# Designing an antibody Fv against a PqqD family protein

The target is a PqqD family protein from Paracoccaceae: MSYVVSPDCVACDVDGGLAILNLKTNLYFGLDEVGAEVWGLLKEPTSVPELAQSIASNFEVSQAECENDISRLLDEMAQNGLVVRA

The starting binder pairs heavy-chain and light-chain variable domains: VH: EVQLVESGAEVKKPGASVKVSCKASGYTFLDADIHWVRQAPGQRLEWMGWISPLMDVAKYSQKFQDRVTITRDTSASTAYMELSSLRSEDTAIYYCARDEIPFNGLGPYLGGTRLDYWGQGTLVTVSS VL: QSALTQPASVSGSPGQSITISCTGTSSDIGGYDSVSWFQQHPGKAPKLMLYDVSKRPSGVSSRFSGSKSGNTASLTISGLQAEDEADYYCSSPSDTELNVFGGGTKLTVL

Predicted starting complex, target first:
């Protein structure tokens, strides 16, 4: 199961993270440094294990811990229309 | 203090275009959106469109979408509204207004709900 | 662009309370909790008095209050004063426009 960023969203780097605007809802969202990296990886369809592998190596956390955190983040992002299943 | 200062009054002929500027000060330009609203003499307020200076994207009212362009210049902290193919019915005061993005950091909030600071208005007169 | 419906005029005496209604549809006021109210004196730009139905910006008197029920929003001004005499506009997002204004209400203080 893979996710990809929604085509309805635009993003801009901001101090300490990423600002995202959903053009269909006109809602703004902020992501921290880890969320910004997840967003960047999701510009191509990517699975939770693949995301976790990239994030875990960059931030010195276990694969399993990282998968749980990424799954929670993706649920929040999907609920707000930031990502879709690919 | 937050201020929006618009360019001076314009007199135009039918068929011409007008470009009104809105210079912002007293806040970080990219932290708020800008709306354009017009008011013909004795008439109601009419929303024309909006821009996110941070994202450099604009949306327009269905009524104006074929004739209006809204842009910004970040280095000048200025938004612009250009209305083309002017008619006598376009005689109005054109306002810019700020829509502050809340500082709570994360989470959704809907743009276009506040309009907390307004420019002084720019009178555009379209006559033969 | 459709207007939200407001009475053309209302009046009241100093010290009284008045209410201005703003009626739309389920596609604007009924579907959003983002109603704003603006005061406009002659020759001046509008001033935000209320947002998100009932919230007051800093510096706006507590005499101004707002509510919403179904497709109708209300602005209430208590303790009317002469300077409250102005035009009042409501606004809301809609399913198709980021902002839709009402037709405006002239408040006269007698």

Numbering is sequential along each chain. The site lies mostly on the target's strands. Heavy-chain CDR-H2 covers target V10–C12 and A19–L21, CDR-H3 runs along target N26–F29, CDR-H1 meets target Y28, and light-chain CDR-L3 touches target N26. Every structure and binding outcome here is computed rather than measured.

## 1. Heavy-chain S52N and Y109L

Q: How do these substitutions affect the bound state?

A: It is predicted to be greatly destabilised. Originally, heavy-chain S52 hydrogen-bonds to target Y28 and heavy-chain Y109 rests against it. The variant cannot be placed reliably, so its contacts are unknown. The starting binder remains the working design.

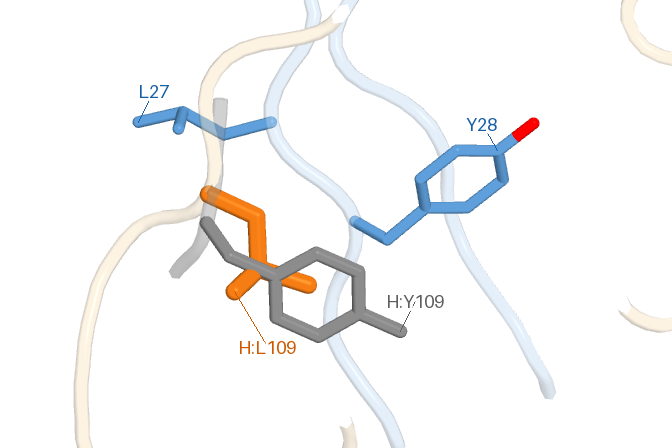
Heavy-chain Y109L is overlaid on the earlier pose, with the old side chain gray, the new one orange, and target L27 and Y28 blue. Each close-up shows one of several predicted models, with close polar atoms joined by dashes; some don't hold up in repeat predictions, and the text doesn't count them.

## 2. Heavy-chain D33V and Y109A

Q: Is this pair likely to strengthen binding?

A: No, predicted binding is far weaker. Valine cannot make the side-chain hydrogen bond from heavy-chain D33 to target Y28, and alanine removes a ring beside that same residue. These losses may explain the result, but no dependable pose emerges.

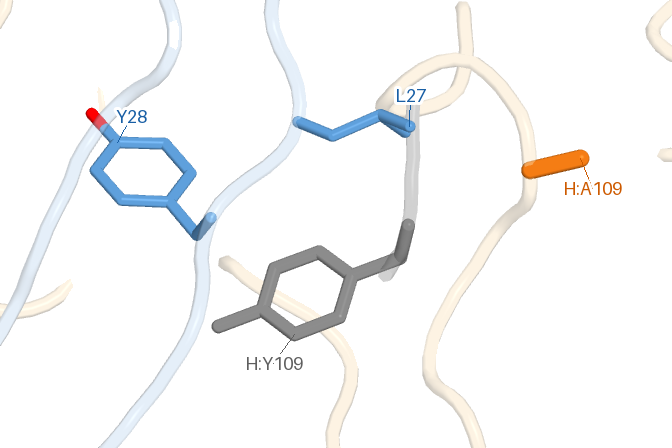
Heavy-chain Y109A is overlaid on the earlier pose beside target L27 and Y28.

## 3. Heavy-chain G107L and G111Q

Q: Do these substitutions hurt or help binding?

A: They hurt, in the prediction. Heavy-chain L107 only grazes the target, much as glycine does. Heavy-chain position 111 trades a backbone hydrogen bond with target N26 for packing against target Y28. The contacts do not reveal which change is costly.

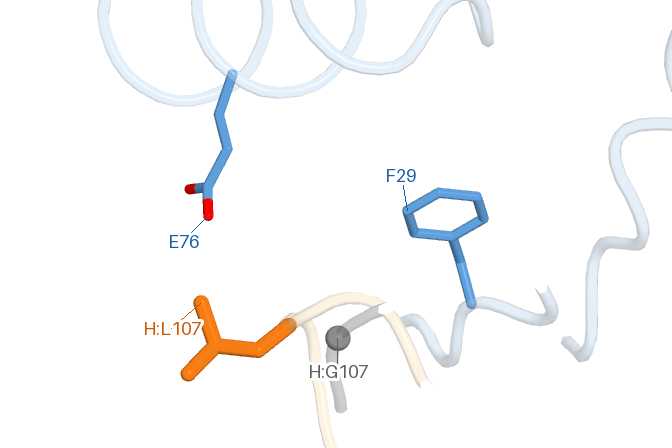
Heavy-chain G107L appears with target F29 and E76.

## 4. Heavy-chain F103I and G107Q

Q: Does this pair undermine what the working design does well?

A: No, it improves predicted binding and becomes the working design. Heavy-chain F103 has no consistent contact, whereas isoleucine settles against target F29. Heavy-chain Q107 merely brushes target Y28. Elsewhere, heavy-chain G105 gains a backbone hydrogen bond with target G30, while heavy-chain M55 loses its packing against target Y28. The smaller hydrophobic side chain may seat the loop better, though glutamine could contribute.

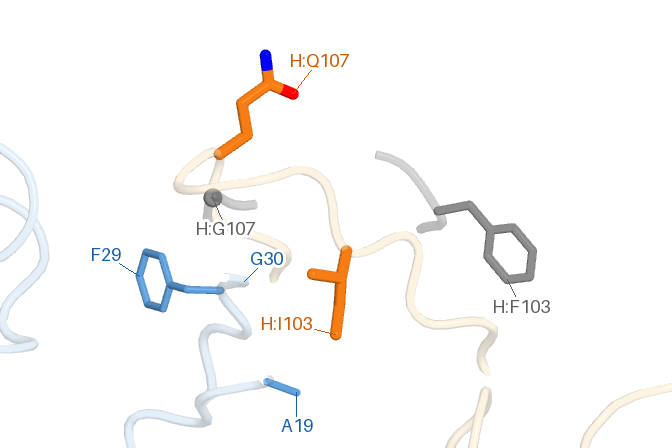
Heavy-chain F103I and G107Q appear with target A19, F29 and G30, with the old binder overlaid on the new pose.

## 5. Heavy-chain I101V and I103F

Q: A quick check on this pair: gain, loss, or wash?

A: A predicted loss. Heavy-chain V101 keeps isoleucine's contact with target Y28, but restoring phenylalanine moves heavy-chain position 103 from target F29 to target G30 and L31. This fits a preference for isoleucine there, although the shorter valine may also matter.

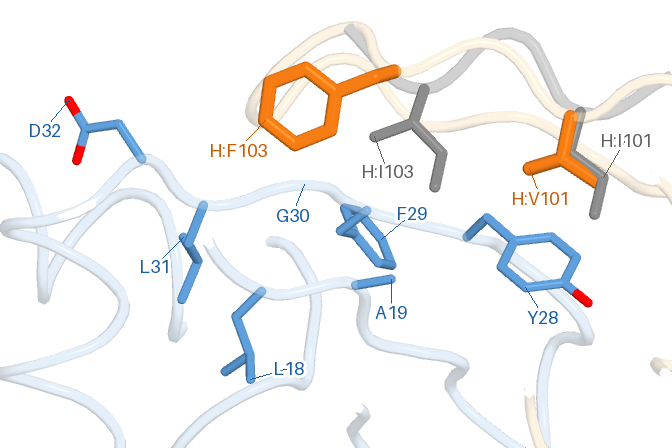
Heavy-chain I103F and I101V appear with target residues including Y28–D32.

## 6. Heavy-chain D33A and L54K

Q: Would this variant hurt the binder's grip?

A: Yes, it is expected to weaken binding greatly. Alanine gives up the hydrogen bond and packing with target Y28, and heavy-chain S52 loses its bond too, although heavy-chain W50 now reaches that tyrosine. Heavy-chain K54 retains contact with target C12 and V14 but brings charge to a nonpolar patch, and heavy-chain M55 leaves target A11. Either substitution could be damaging.

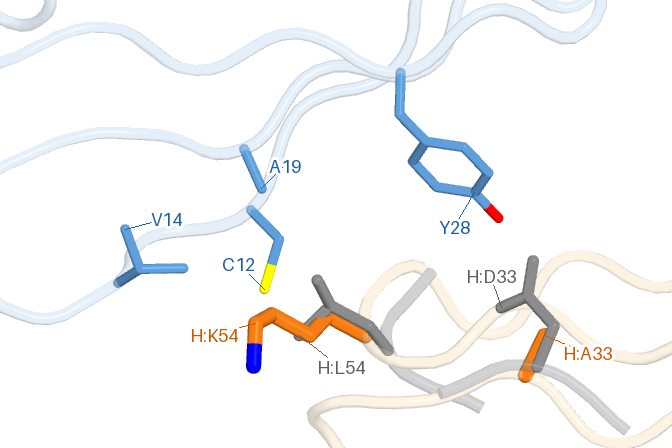
Heavy-chain L54K and D33A appear with target C12, V14, A19 and Y28.

## 7. Heavy-chain S52T and G105D

Q: How would you characterise their impact on the bound state?

A: The modelled bound state is destabilised. Threonine preserves serine's hydrogen bond to target Y28. Aspartate, however, sits near target D32, where like charges probably repel. The backbone bond with target G30 shifts from heavy-chain position 105 to L106.

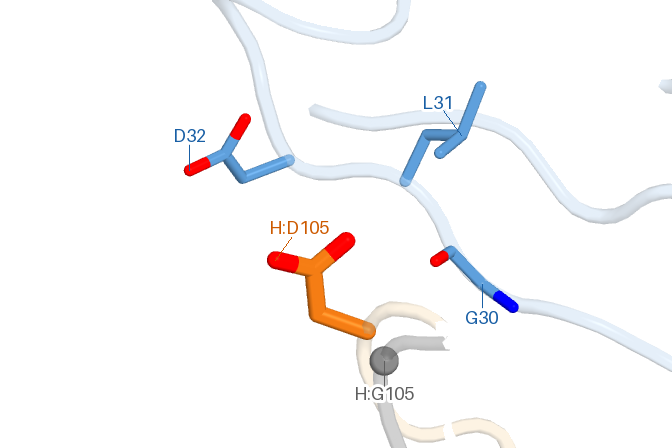
Heavy-chain G105D appears with target G30, L31 and D32.

## 8. Heavy-chain L106A and P108G

Q: Are these substitutions likely to strengthen binding?

A: No, they are predicted to weaken it. Heavy-chain L106 lies against target F29, L31 and E76, and heavy-chain P108 against target L27 and F29. Their small replacements hardly reach the surface, suggesting a loss of hydrophobic burial. Glycine may also loosen the loop.

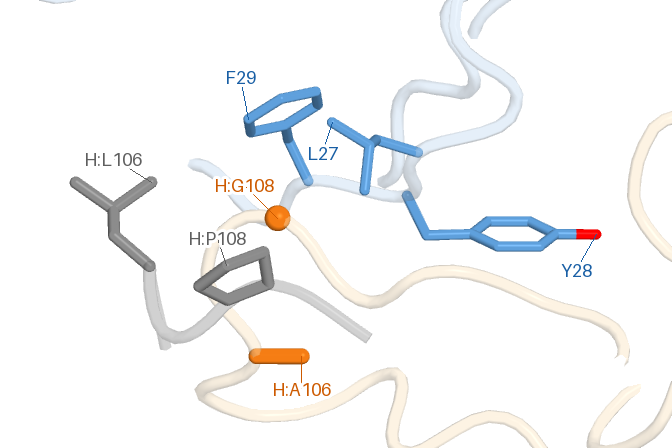
Heavy-chain L106A and P108G appear with target L27–F29, with the old binder overlaid on the new pose.

## 9. Heavy-chain G105F and L110S

Q: Does this pair hurt or help binding?

A: It hurts predicted binding badly. Phenylalanine meets target L31 and D32, while glycine's backbone bond with target G30 again passes to heavy-chain L106. Serine surrenders most of leucine's contact with target N26 and L27. A rearranged loop and lost packing are both plausible causes.

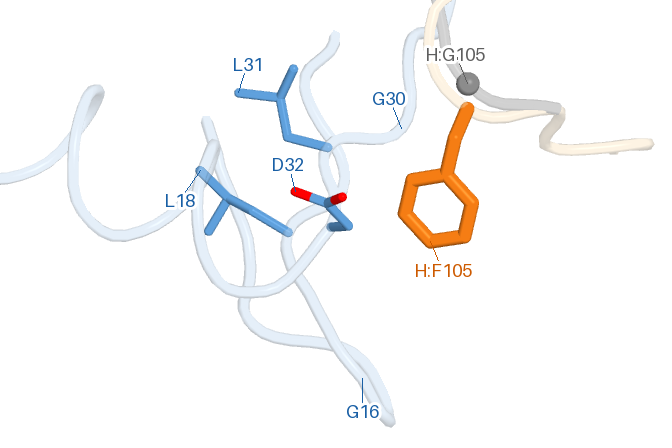
Heavy-chain G105F appears with target G16, L18 and G30–D32.

## 10. Heavy-chain P102V and G111P

Q: Do these substitutions undermine the working design?

A: No, they build on it in the prediction, and both are carried forward. Heavy-chain P111 packs against target Y28 in place of glycine's backbone bond with target N26, and heavy-chain K59 gains packing against that asparagine. Glutamine makes the same trade in design 3, so proline's rigidity may matter. Heavy-chain position 102 has no lasting contact before or after, but could influence loop shape.

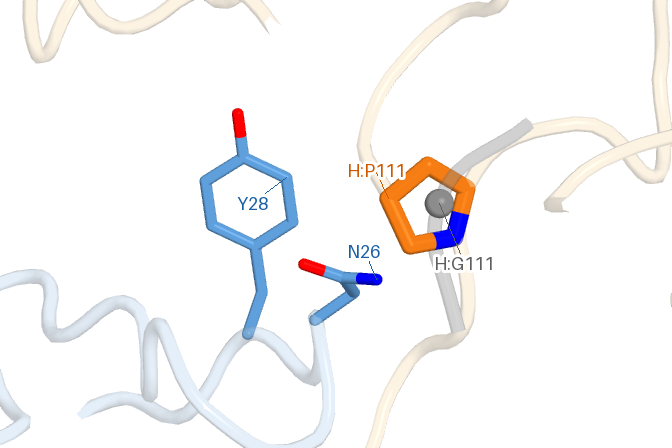
Heavy-chain G111P appears with target N26 and Y28.

## 11. Heavy-chain M55F and Q107T

Q: Is this pair a gain, a loss, or a wash?

A: A predicted wash, so the working design stands. Phenylalanine covers the same patch as methionine: target V10–C12, A19–L21 and Y28. This largely nonpolar surface seems to accept either side chain. Heavy-chain position 107 stays marginal.

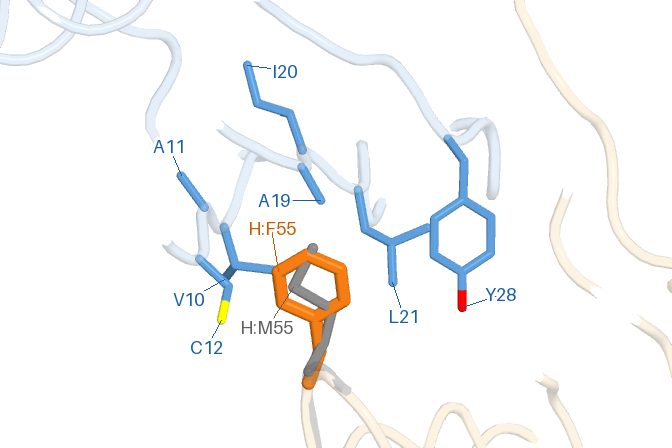
Heavy-chain M55F appears with target V10–C12, A19–L21 and Y28.

## 12. Heavy-chain P108D and Y109W

Q: Would this variant loosen the binder's hold?

A: Yes, computed binding weakens. Aspartate abandons proline's contacts with target L27 and F29 and only skims target N80, to which the heavy-chain L106 backbone now bonds. Tryptophan meets target L27, losing tyrosine's packing and backbone bond with target Y28. Heavy-chain V57, K59 and L110 also lose packing. Charge beside a hydrophobic surface may displace the loop.

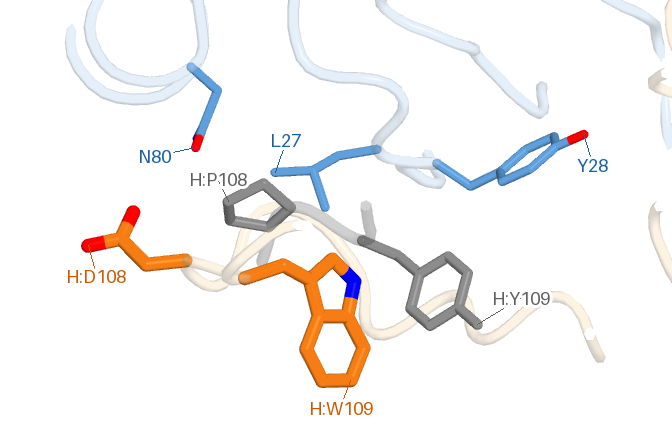
Heavy-chain Y109W and P108D appear with target L27, Y28 and N80, with the old binder overlaid on the new pose.

## 13. Heavy-chain K59L and L106V

Q: What do these substitutions do to the bound state?

A: They are predicted to destabilise it severely. Leucine cannot reproduce lysine's hydrogen bonds to target N26 and the target L23 backbone. The shorter heavy-chain V106 keeps target E76 but loses target F29, L31 and M77. Polar anchoring and hydrophobic reach probably both suffer.

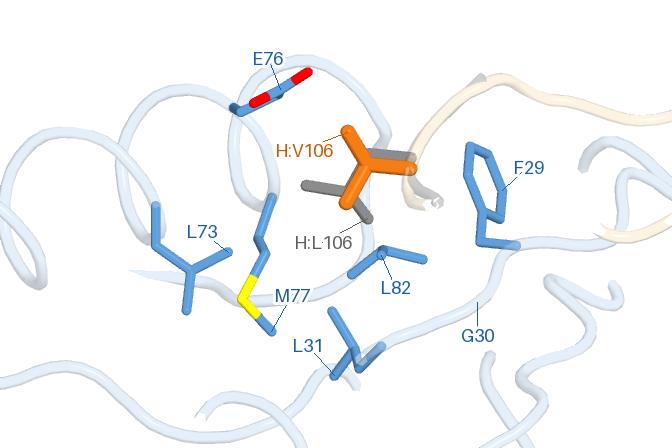
Heavy-chain L106V appears with target residues including F29, L31, E76 and M77.

## 14. Heavy-chain L54A and P108S

Q: Is stronger binding likely with this pair?

A: No, weaker binding is expected. Alanine scarcely reaches target C12, where leucine sits snugly. Serine keeps proline's contacts with target L27 and F29, but its polarity and flexibility may suit them less well.

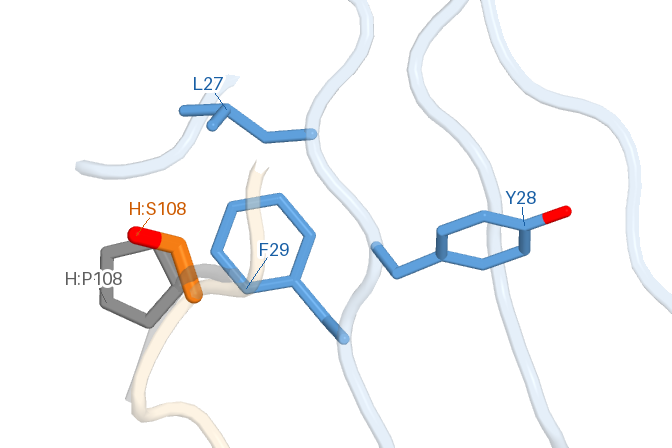
Heavy-chain P108S appears with target L27, Y28 and F29.

## 15. Heavy-chain P53I and Y109W

Q: Do these substitutions hurt or help?

A: They help predicted binding and join the working design. Tryptophan retains tyrosine's backbone bond and packing with target Y28, perhaps covering more surface. This points toward aspartate as the problem in design 12. Heavy-chain position 53 makes no stable contact either way, although replacing proline could help indirectly.

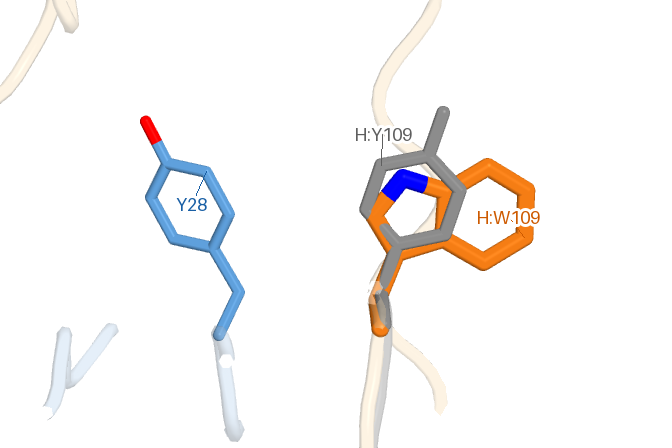
Heavy-chain Y109W appears with target Y28.

## 16. Heavy-chain L106Y and light-chain L98G

Q: Does this pair undermine the working design's strengths?

A: Yes, predicted binding falls sharply. Tyrosine keeps target L31 and E76 but exchanges target F29 for L73, and heavy-chain I103 also loses target F29. Light-chain G98 gives up leucine's contact with target N26. Either disruption could account for the decline.

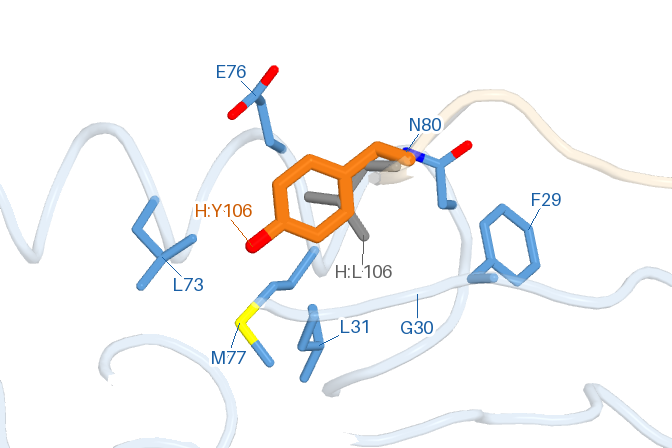
Heavy-chain L106Y appears with target residues including F29, L31, L73 and E76.

## 17. Heavy-chain I103T and light-chain L98Y

Q: A quick check on these substitutions: gain, loss, or wash?

A: A large predicted loss. Threonine still meets target Y28 and F29, tyrosine still meets target N26, and heavy-chain L106 gains target M77. The contacts do not explain the drop, though placing a hydroxyl against aromatic rings might be costly.

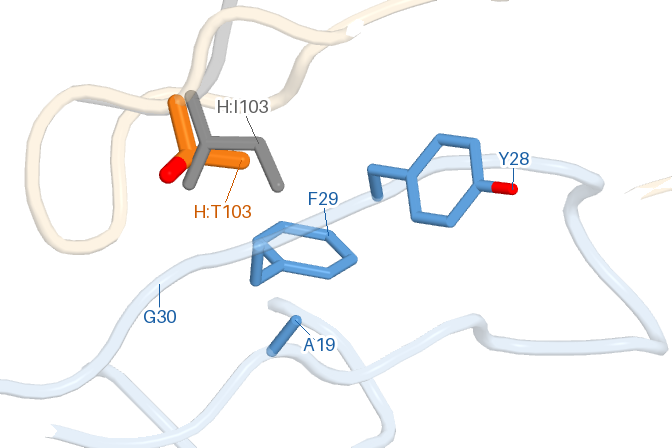
Heavy-chain I103T appears with target A19 and Y28–G30.

## What this target wants

Design 15 is the best overall, predicted to bind far better than the start, with a confidently modelled interface. It carries heavy-chain P53I, P102V, F103I, G107Q, Y109W and G111P.

Its sequence is: VH: EVQLVESGAEVKKPGASVKVSCKASGYTFLDADIHWVRQAPGQRLEWMGWISILMDVAKYSQKFQDRVTITRDTSASTAYMELSSLRSEDTAIYYCARDEIVINGLQPWLPGTRLDYWGQGTLVTVSS VL: QSALTQPASVSGSPGQSITISCTGTSSDIGGYDSVSWFQQHPGKAPKLMLYDVSKRPSGVSSRFSGSKSGNTASLTISGLQAEDEADYYCSSPSDTELNVFGGGTKLTVL

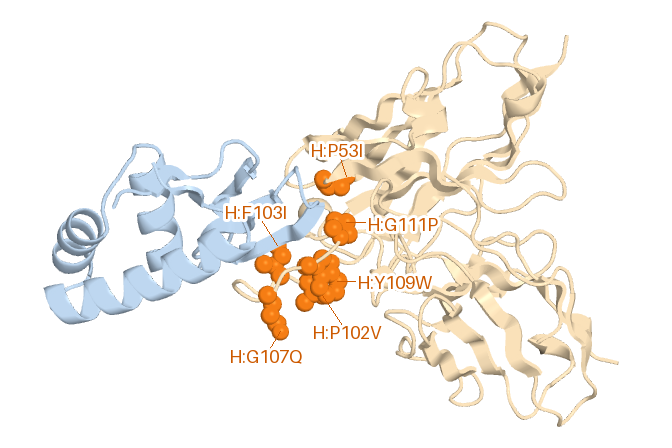
The final complex shows the target in pale blue, the binder in pale orange, and side chains changed from the start as orange spheres.

Because substitutions come in pairs, individual preferences are inferences. The predictions favor surrounding target Y28 with hydrogen-bonding side chains at heavy-chain 33 and 52 and packing from heavy-chain I101, W109 and P111. Along target L27, F29 and L31, they favor nonpolar heavy-chain I103, L106, P108 and L110, with heavy-chain G105 bonding to the target backbone.

On the neighbouring strands, they favor leucine at heavy-chain 54 and a large hydrophobic residue at 55. Target N26 appears well served by heavy-chain K59 and light-chain L98.

The predictions argue against shrinking the hydrophobic contacts, removing the side-chain hydrogen bonds, or adding charge at heavy-chain 54, 105 or 108. Extra bulk also calls for caution, since designs with tyrosine at heavy-chain 106 or light-chain 98 fare far worse.